# Substitutions in a minibinder against a PadR-family regulator

The target is a bacterial transcriptional regulator of the PadR family.

Target sequence: MTPLPPSPPSDVLRGTLDLLVLKTLTLEPMHGWGISQRIQQFSEGVLDVNQGSLYPALQRLEQKGWIDSRWHTTENNRRAKYYSLTAAGRRALGAETDSWRRYVAAVDMILRIV

Starting binder sequence: SRRRRVRRLVRRNRRLFRRSFREAQRIAREVGVTDEDDFKNIFLIMLSEYFSFEEVMDVYEYAEDVVREIRRDLRR

Predicted starting complex, target first:
């Protein structure tokens, strides 16, 4: 049995979570528990995503100007905070996705060297 | 009714609701959240760890009552 590698630091996982949040919001604005549900679905069996990290990630991304939030009144006259991808966020997602692809390609190339 | 379902859900899962509330308090302190609507948002996110989307949506509709009830419960 090959032991699992040690978990990466929180900051590395934080970067992955940020990318997932941005990607989720490319489809439509979404409230926090909707984002939580979507990330759980995408990360099932692949990534160990702590939902307790989601709100700090949302705040961090908003501070960067990559998402914004506004209160939206639902059909039952309740308020929900909705998050939307900004123009800067769309550009950041593109750049981060390209960087991730280059990283993965480089790692794959190295792993193929016998 | 939805209200009755929420009351039943909270009653049957009191420990998980208390846990989620405490987790939301910790996060709110960590990031400096003081607004009640923001706190409710954090609480609902924490509940999504344990409950289905439909269950969390039901709780959302009565979030003020649920928060008040759990807050009272934790003070005991």
């Amino acid at each position: 049995m090959t032991p699992l590698p040690p978990s990466p630091p929180s900051d590395v996982l934080r970067g992955t979570l940020d990318l997932l949040v941005l990607k989720t919001l490319t489809l439509e604005p979404m409230h926090g528990w909707g984002i939580s549900q979507r990330i759980q679905q995408f990360s099932e069996g692949v990534l160990d995503v702590n939902q307790g990290s989601l709100y700090p990630a949302l705040q961090r991304l908003e501070q960067k100007g990559w998402i914004d939030s506004r209160w939206h009144t639902t059909e039952n006259n309740r308020r929900a905070k909705y998050y939307s991808l900004t123009a800067a966020g769309r550009r950041a997602l593109g750049a981060e996705t390209d960087s991730w692809r280059r990283y993965v390609a480089a790692v794959d190339m190295i792993l193929r060297i016998v | 009714s939805r209200r009755r379902r929420v009351r039943r859900l909270v009653r049957r899962n009191r420990r998980l609701f208390r846990r989620s509330f405490r987790e939301a308090q910790r996060i709110a302190r960590e990031v400096g959240v003081t607004d009640e609507d923001d706190f409710k948002n954090i609480f609902l996110i924490m509940l999504s760890e344990y409950f289905s989307f439909e269950e969390v949506m039901d709780v959302y509709e009565y979030a003020e009552d649920v928060v008040r009830e759990i807050r009272r419960d934790l003070r005991r």

All structures described here, and every gain, loss or lack of change in binding, are computed rather than measured.

## Binder helix 2 and the surface around target Y55

Trial 1 introduces D38E into the starting design, the first template. In helix 2, D38 rests against target W71 and forms a salt bridge with K81. The substitution is predicted to improve binding and enters the template. E38 keeps both interactions, packs against target K81 and Y55, and hydrogen-bonds to Y55. The extra methylene probably lets the carboxylate reach the tyrosine while staying paired with the lysine.

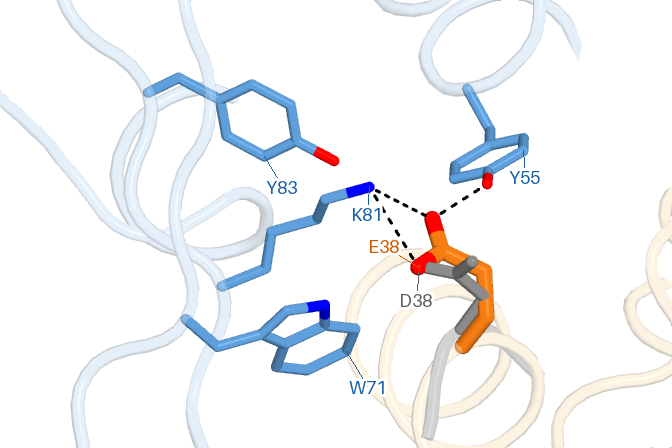
D38E, with the old side chain in gray, the new one in orange and target Y55, W71, K81 and Y83 in blue. In every panel, a dashed line is a polar contact in that particular model; the text goes by what most predictions agree on, which may be fewer bonds.

Trial 2, I45Y, replaces a helix 2 isoleucine that lies against target G32 and L54. Predicted affinity falls sharply, and I45 stays. The variant cannot be placed reliably on the target, so its contacts are unknown. A tyrosine ring may be too large for a site where the binder comes close to the target backbone.

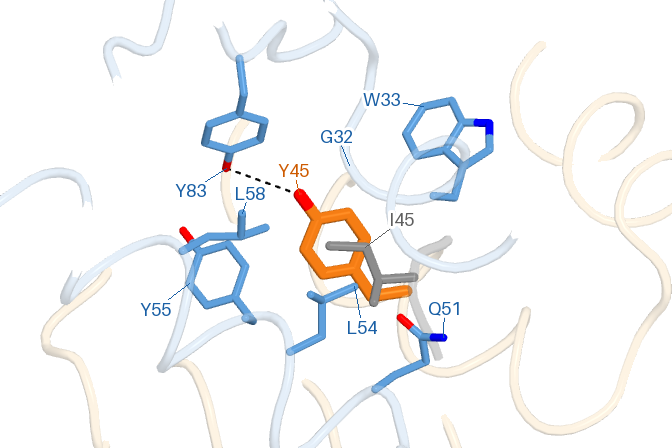
I45Y among target residues including G32, W33, L54 and Y55.

Trial 3 makes K40V in helix 2, where the lysine has no persistent contact with the target. Predicted affinity rises, and the variant becomes the template. V40 has no lasting partner on the target either, so the contacts do not explain the gain. An effect on the binder's own packing or charge is possible.

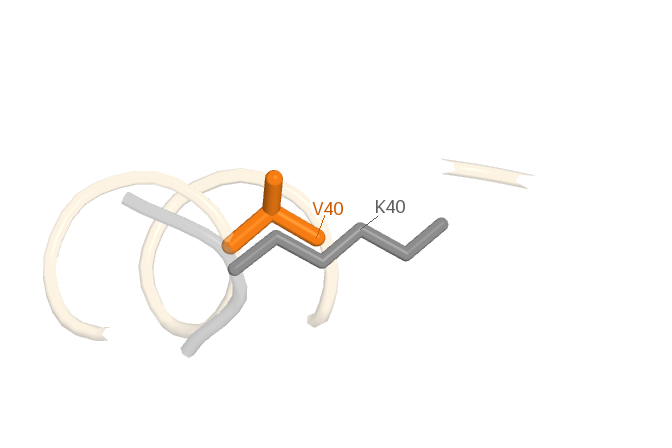
K40V, with no target residue near enough to be drawn.

In trial 4, I42R puts arginine in place of a helix 2 isoleucine that touches target Y55. This is predicted to impair binding severely, and the template is unchanged. No dependable model of the complex results. The likely difficulty is that a nonpolar contact gives way to a long, charged side chain that is costly to remove from water.

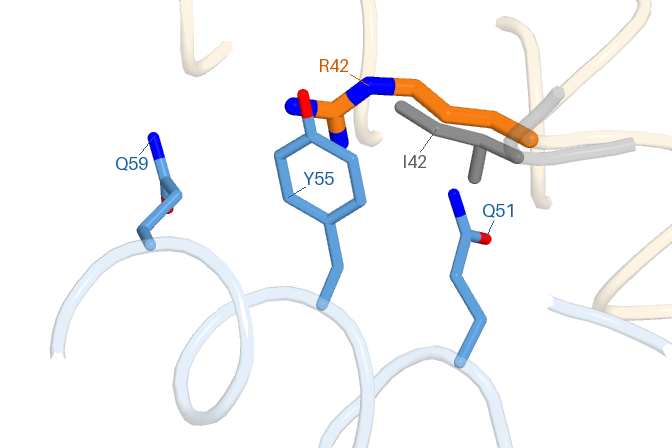
I42R beside target Q51, Y55 and Q59.

Trial 5 tests N41L, at a helix 2 asparagine that hydrogen-bonds to target Y83. A large fall in predicted affinity follows, so N41 is retained. Leucine contacts target G32, W33, Y55, K81 and Y83, and binder D35 gains a salt bridge with target R79, but the hydrogen bond is gone. The added packing apparently cannot make up for depriving the Y83 hydroxyl of its polar partner.

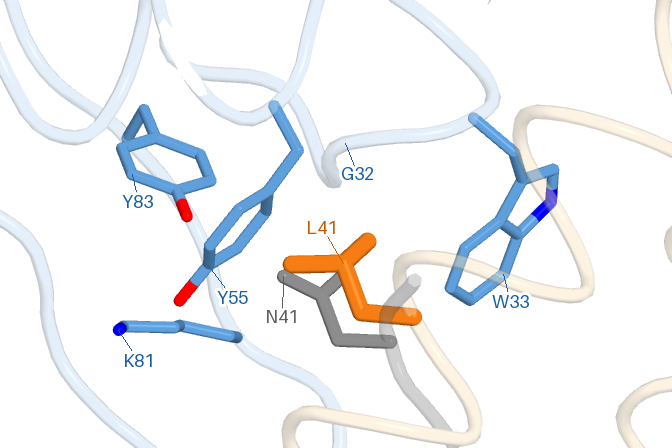
N41L with target G32, W33, Y55, K81 and Y83.

## Contacts near target R79, W33 and G52

Trial 6, D37N, removes the charge from a helix 2 residue that lies against target W71 and R79 and forms a salt bridge with the latter. Predicted affinity is essentially unchanged, and the template keeps D37. N37 touches only W71. Elsewhere, binder Y60 gains contact with target R79, while binder S48 loses its hydrogen bond to target S36. The salt bridge seems dispensable when a similarly shaped amide takes over, although the other shifts may mask its contribution.

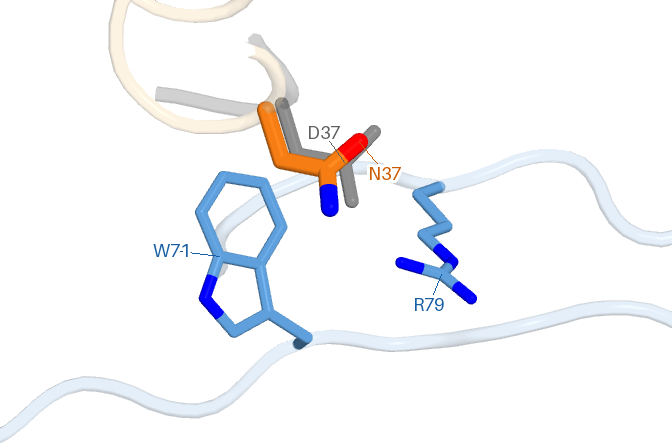
D37N next to target W71 and R79.

Trial 7 makes M57F in helix 3, where methionine leans on target W33. The substitution is predicted to be about neutral and is not adopted. F57 only grazes W33, which suggests that the new ring finds no useful stacking on the tryptophan and that close packing from this position matters little.

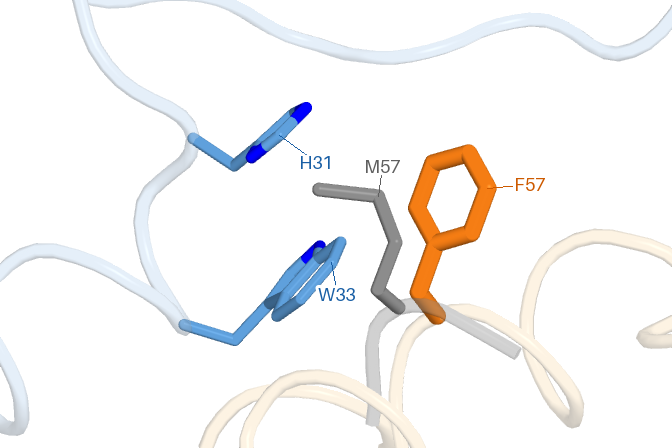
M57F near target H31 and W33.

Trial 8, D37T, again replaces the aspartate that touches target W71 and pairs with R79. Predicted affinity falls steeply, and D37 remains. T37 lies against both target residues without forming the salt bridge. Lost charge alone is an unlikely cause, since asparagine is tolerated. Threonine branches at its β-carbon, which may suit this part of the helix or the neighboring target surface poorly.

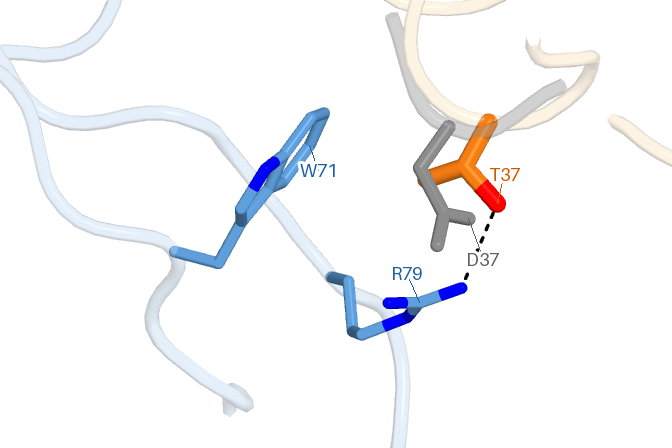
D37T alongside target W71 and R79.

In trial 9, M46L alters a helix 2 residue in contact with target Q51 and G52. Predicted binding stays about level, and M46 is kept. Leucine touches Q51 but no longer G52, and binder I27 loses its contact with target Y55. These particular contacts appear to contribute little.

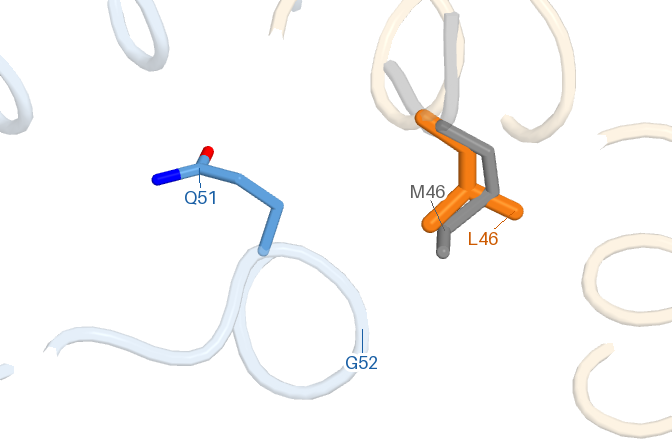
M46L with target Q51 and G52.

Trial 10 introduces Y60N in helix 3, where the template's tyrosine sits against target T74 and A80. The substitution is predicted to improve binding greatly and is carried forward. N60 hydrogen-bonds through its own backbone to target R78, and also bonds to the backbone of target R79. Salt bridges appear between binder R2 and target E75 and between binder D37 and target R78. Binder V31 gains contact with target Q59, while binder F53 loses contact with target Q37. The smaller, polar side chain may let the binder settle more favorably against the target strand, with benefits extending beyond position 60.

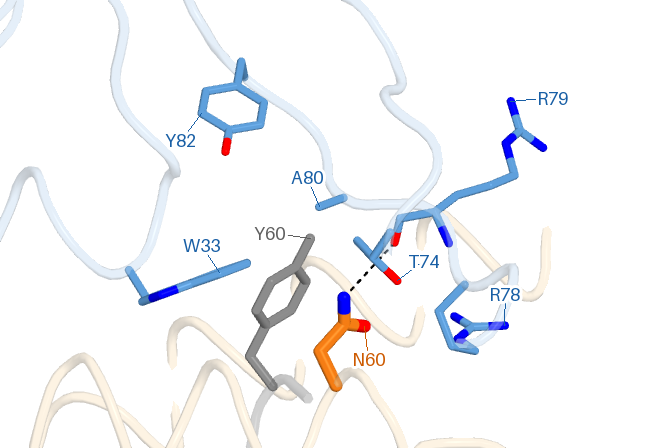
Y60N with target residues including T74, R78, R79 and A80.

## The target helices bearing Q37 and Y55

Trial 11 makes S48T toward the end of helix 2. The serine touches target W33, and its backbone hydrogen-bonds to target Q37. Predicted affinity falls, and the template retains S48. T48 contacts W33 and S36 of the target, hydrogen-bonds to S36 and redirects its backbone bond to Q40. Binder F53 and N60 gain contacts with target Q37 and W33, respectively. However, N60 loses its bond to the target R79 backbone, and binder N41 and M57 lose their respective contacts with target K81 and H31. The added methyl group may nudge the binder enough to trade local gains for losses farther away.

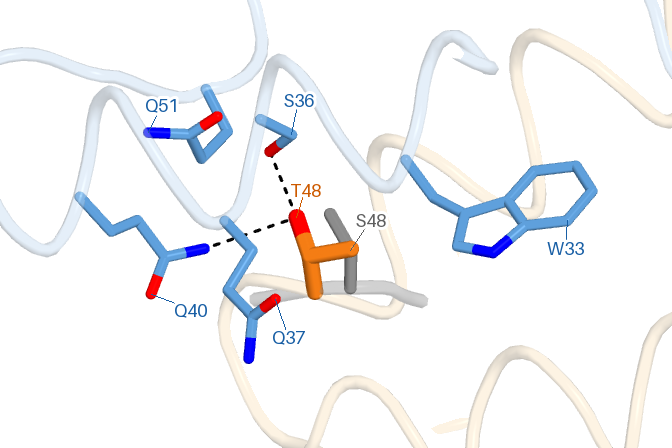
S48T among target W33, S36, Q37, Q40 and Q51.

Trial 12, E38Y, replaces the glutamate that packs against target Y55, W71 and K81, with a hydrogen bond to Y55 and a salt bridge to K81. It is predicted to impair binding strongly, and E38 stays. The variant's placement is too uncertain for contacts to be assigned. Loss of the charge opposite K81, together with the bulk of the ring, is a plausible cause.

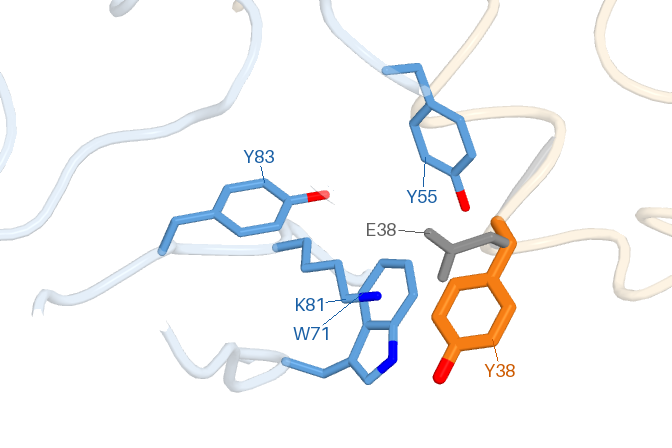
E38Y, superimposed on the earlier design's pose, with target Y55, W71, K81 and Y83.

Trial 13 tests E38W, replacing the same partner of target Y55, W71 and K81. Predicted affinity again falls far below that of the template, which is left as it is. W38 packs against the same residues but makes neither the hydrogen bond nor the salt bridge, and binder N60 loses its bond to the target R79 backbone. Both acidic residues thus appear better suited here than either aromatic one, with glutamate offering the better reach.

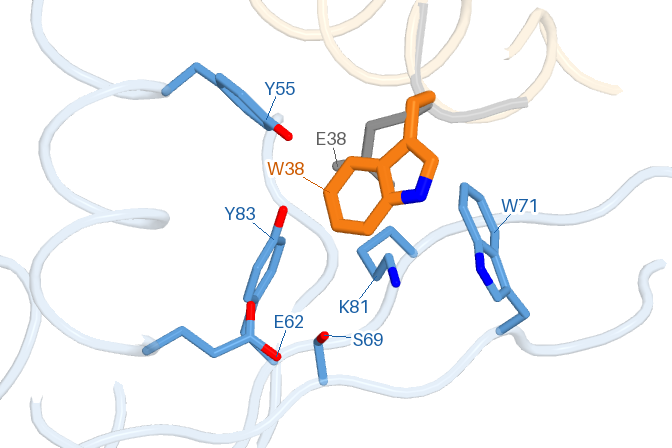
E38W with target residues including Y55, W71, K81 and Y83.

In trial 14, F53I replaces a helix 3 phenylalanine lying over target W33 and G34. There is no appreciable change in predicted affinity, and F53 is retained. I53 touches G34 and Q37 of the target. Binder E61 gains a hydrogen bond to the backbone of target E75 but also approaches its negative charge, while binder N41 and M57 lose their respective contacts with target K81 and H31. Gains and losses may cancel, and an aromatic ring does not seem essential here.

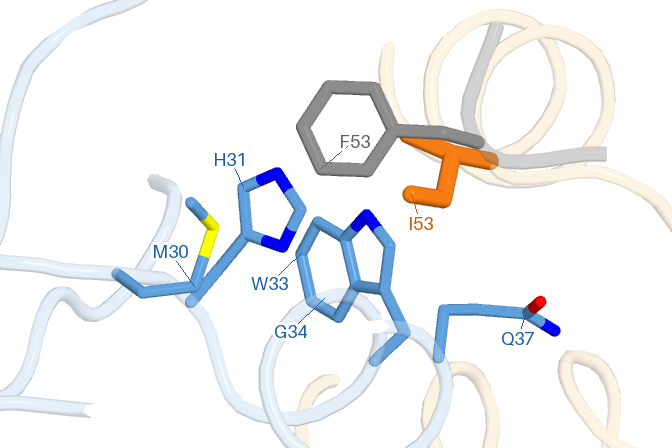
F53I near target M30, H31, W33, G34 and Q37.

Trial 15, I45L, exchanges isoleucine for its isomer at a position that contacts target G32, L54 and Y55 in the current template. The substitution is predicted to impair binding and is set aside. L45 keeps those neighbors and adds target W33, so lost contacts do not account for the result. Taken with I45Y, it suggests a site that is sensitive to shape as well as size.

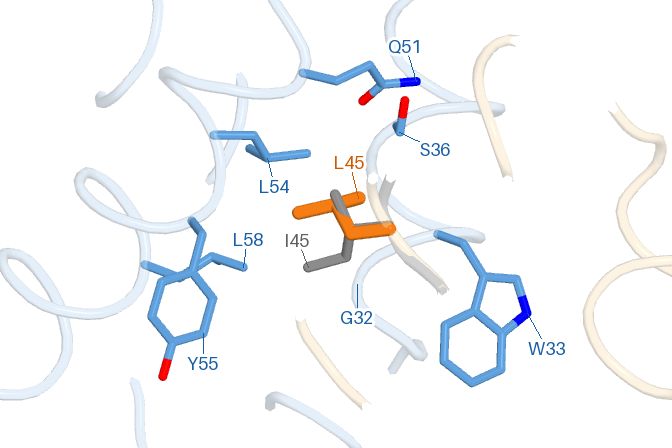
I45L with target residues including G32, W33, L54 and Y55.

Trial 16 makes V31I in helix 1, where valine touches target Y55 and Q59. Predicted affinity holds roughly steady, and the template keeps V31. I31 stays on Y55 and contacts target P56 in place of Q59. The site seems to have room for the extra carbon without benefiting from it.

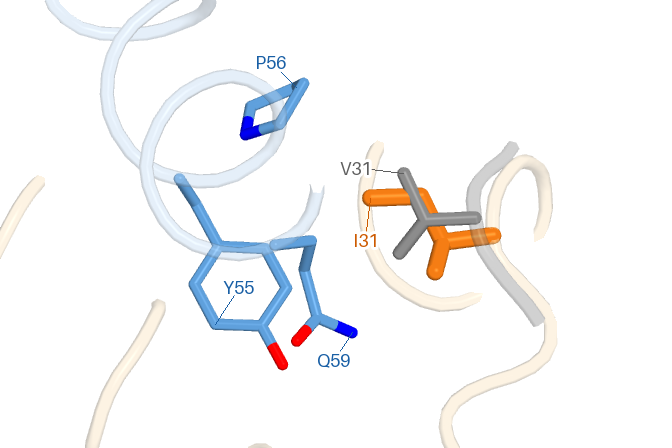
V31I beside target Y55, P56 and Q59.

## The interface as a whole

The best design of the series combines D38E, K40V and Y60N. Its predicted binding is far better than that of the starting design, and its interface is modelled with confidence.

Final binder sequence: SRRRRVRRLVRRNRRLFRRSFREAQRIAREVGVTDEDEFVNIFLIMLSEYFSFEEVMDVNEYAEDVVREIRRDLRR

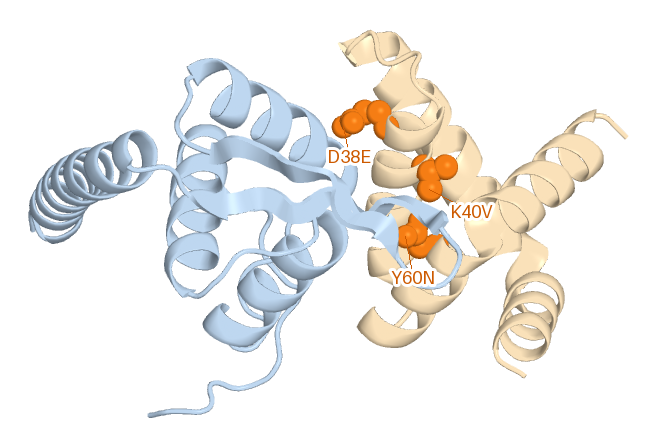
The whole final complex, with the target in pale blue, the binder in pale orange and the side chains that differ from the start as orange spheres.

The predictions favor a binder whose helix 2 carries the core of the interface with a mix of polar and aliphatic side chains. Glutamate is preferred at position 38, where it reaches both Y55 and K81 of the target, and asparagine at 41, where it partners target Y83. Isoleucines at 42 and 45 suit the surface formed by target G32, L54 and Y55. Position 48 favors serine over threonine, and 37 accepts aspartate or asparagine. In helix 3, asparagine at 60, bonded to the target strand at R78 and R79, is much preferred to tyrosine. Valine is favored over lysine at 40, although neither has a lasting target contact. Binder positions 31, 46, 53 and 57 each tolerate the hydrophobic alternative tested, without gain.

The predictions argue against aromatic residues at 38, tyrosine or even leucine at 45, arginine at 42, leucine at 41 and threonine at 37 or 48. On this surface, touching more target residues is no guarantee of better predicted binding, especially when it costs a hydrogen bond.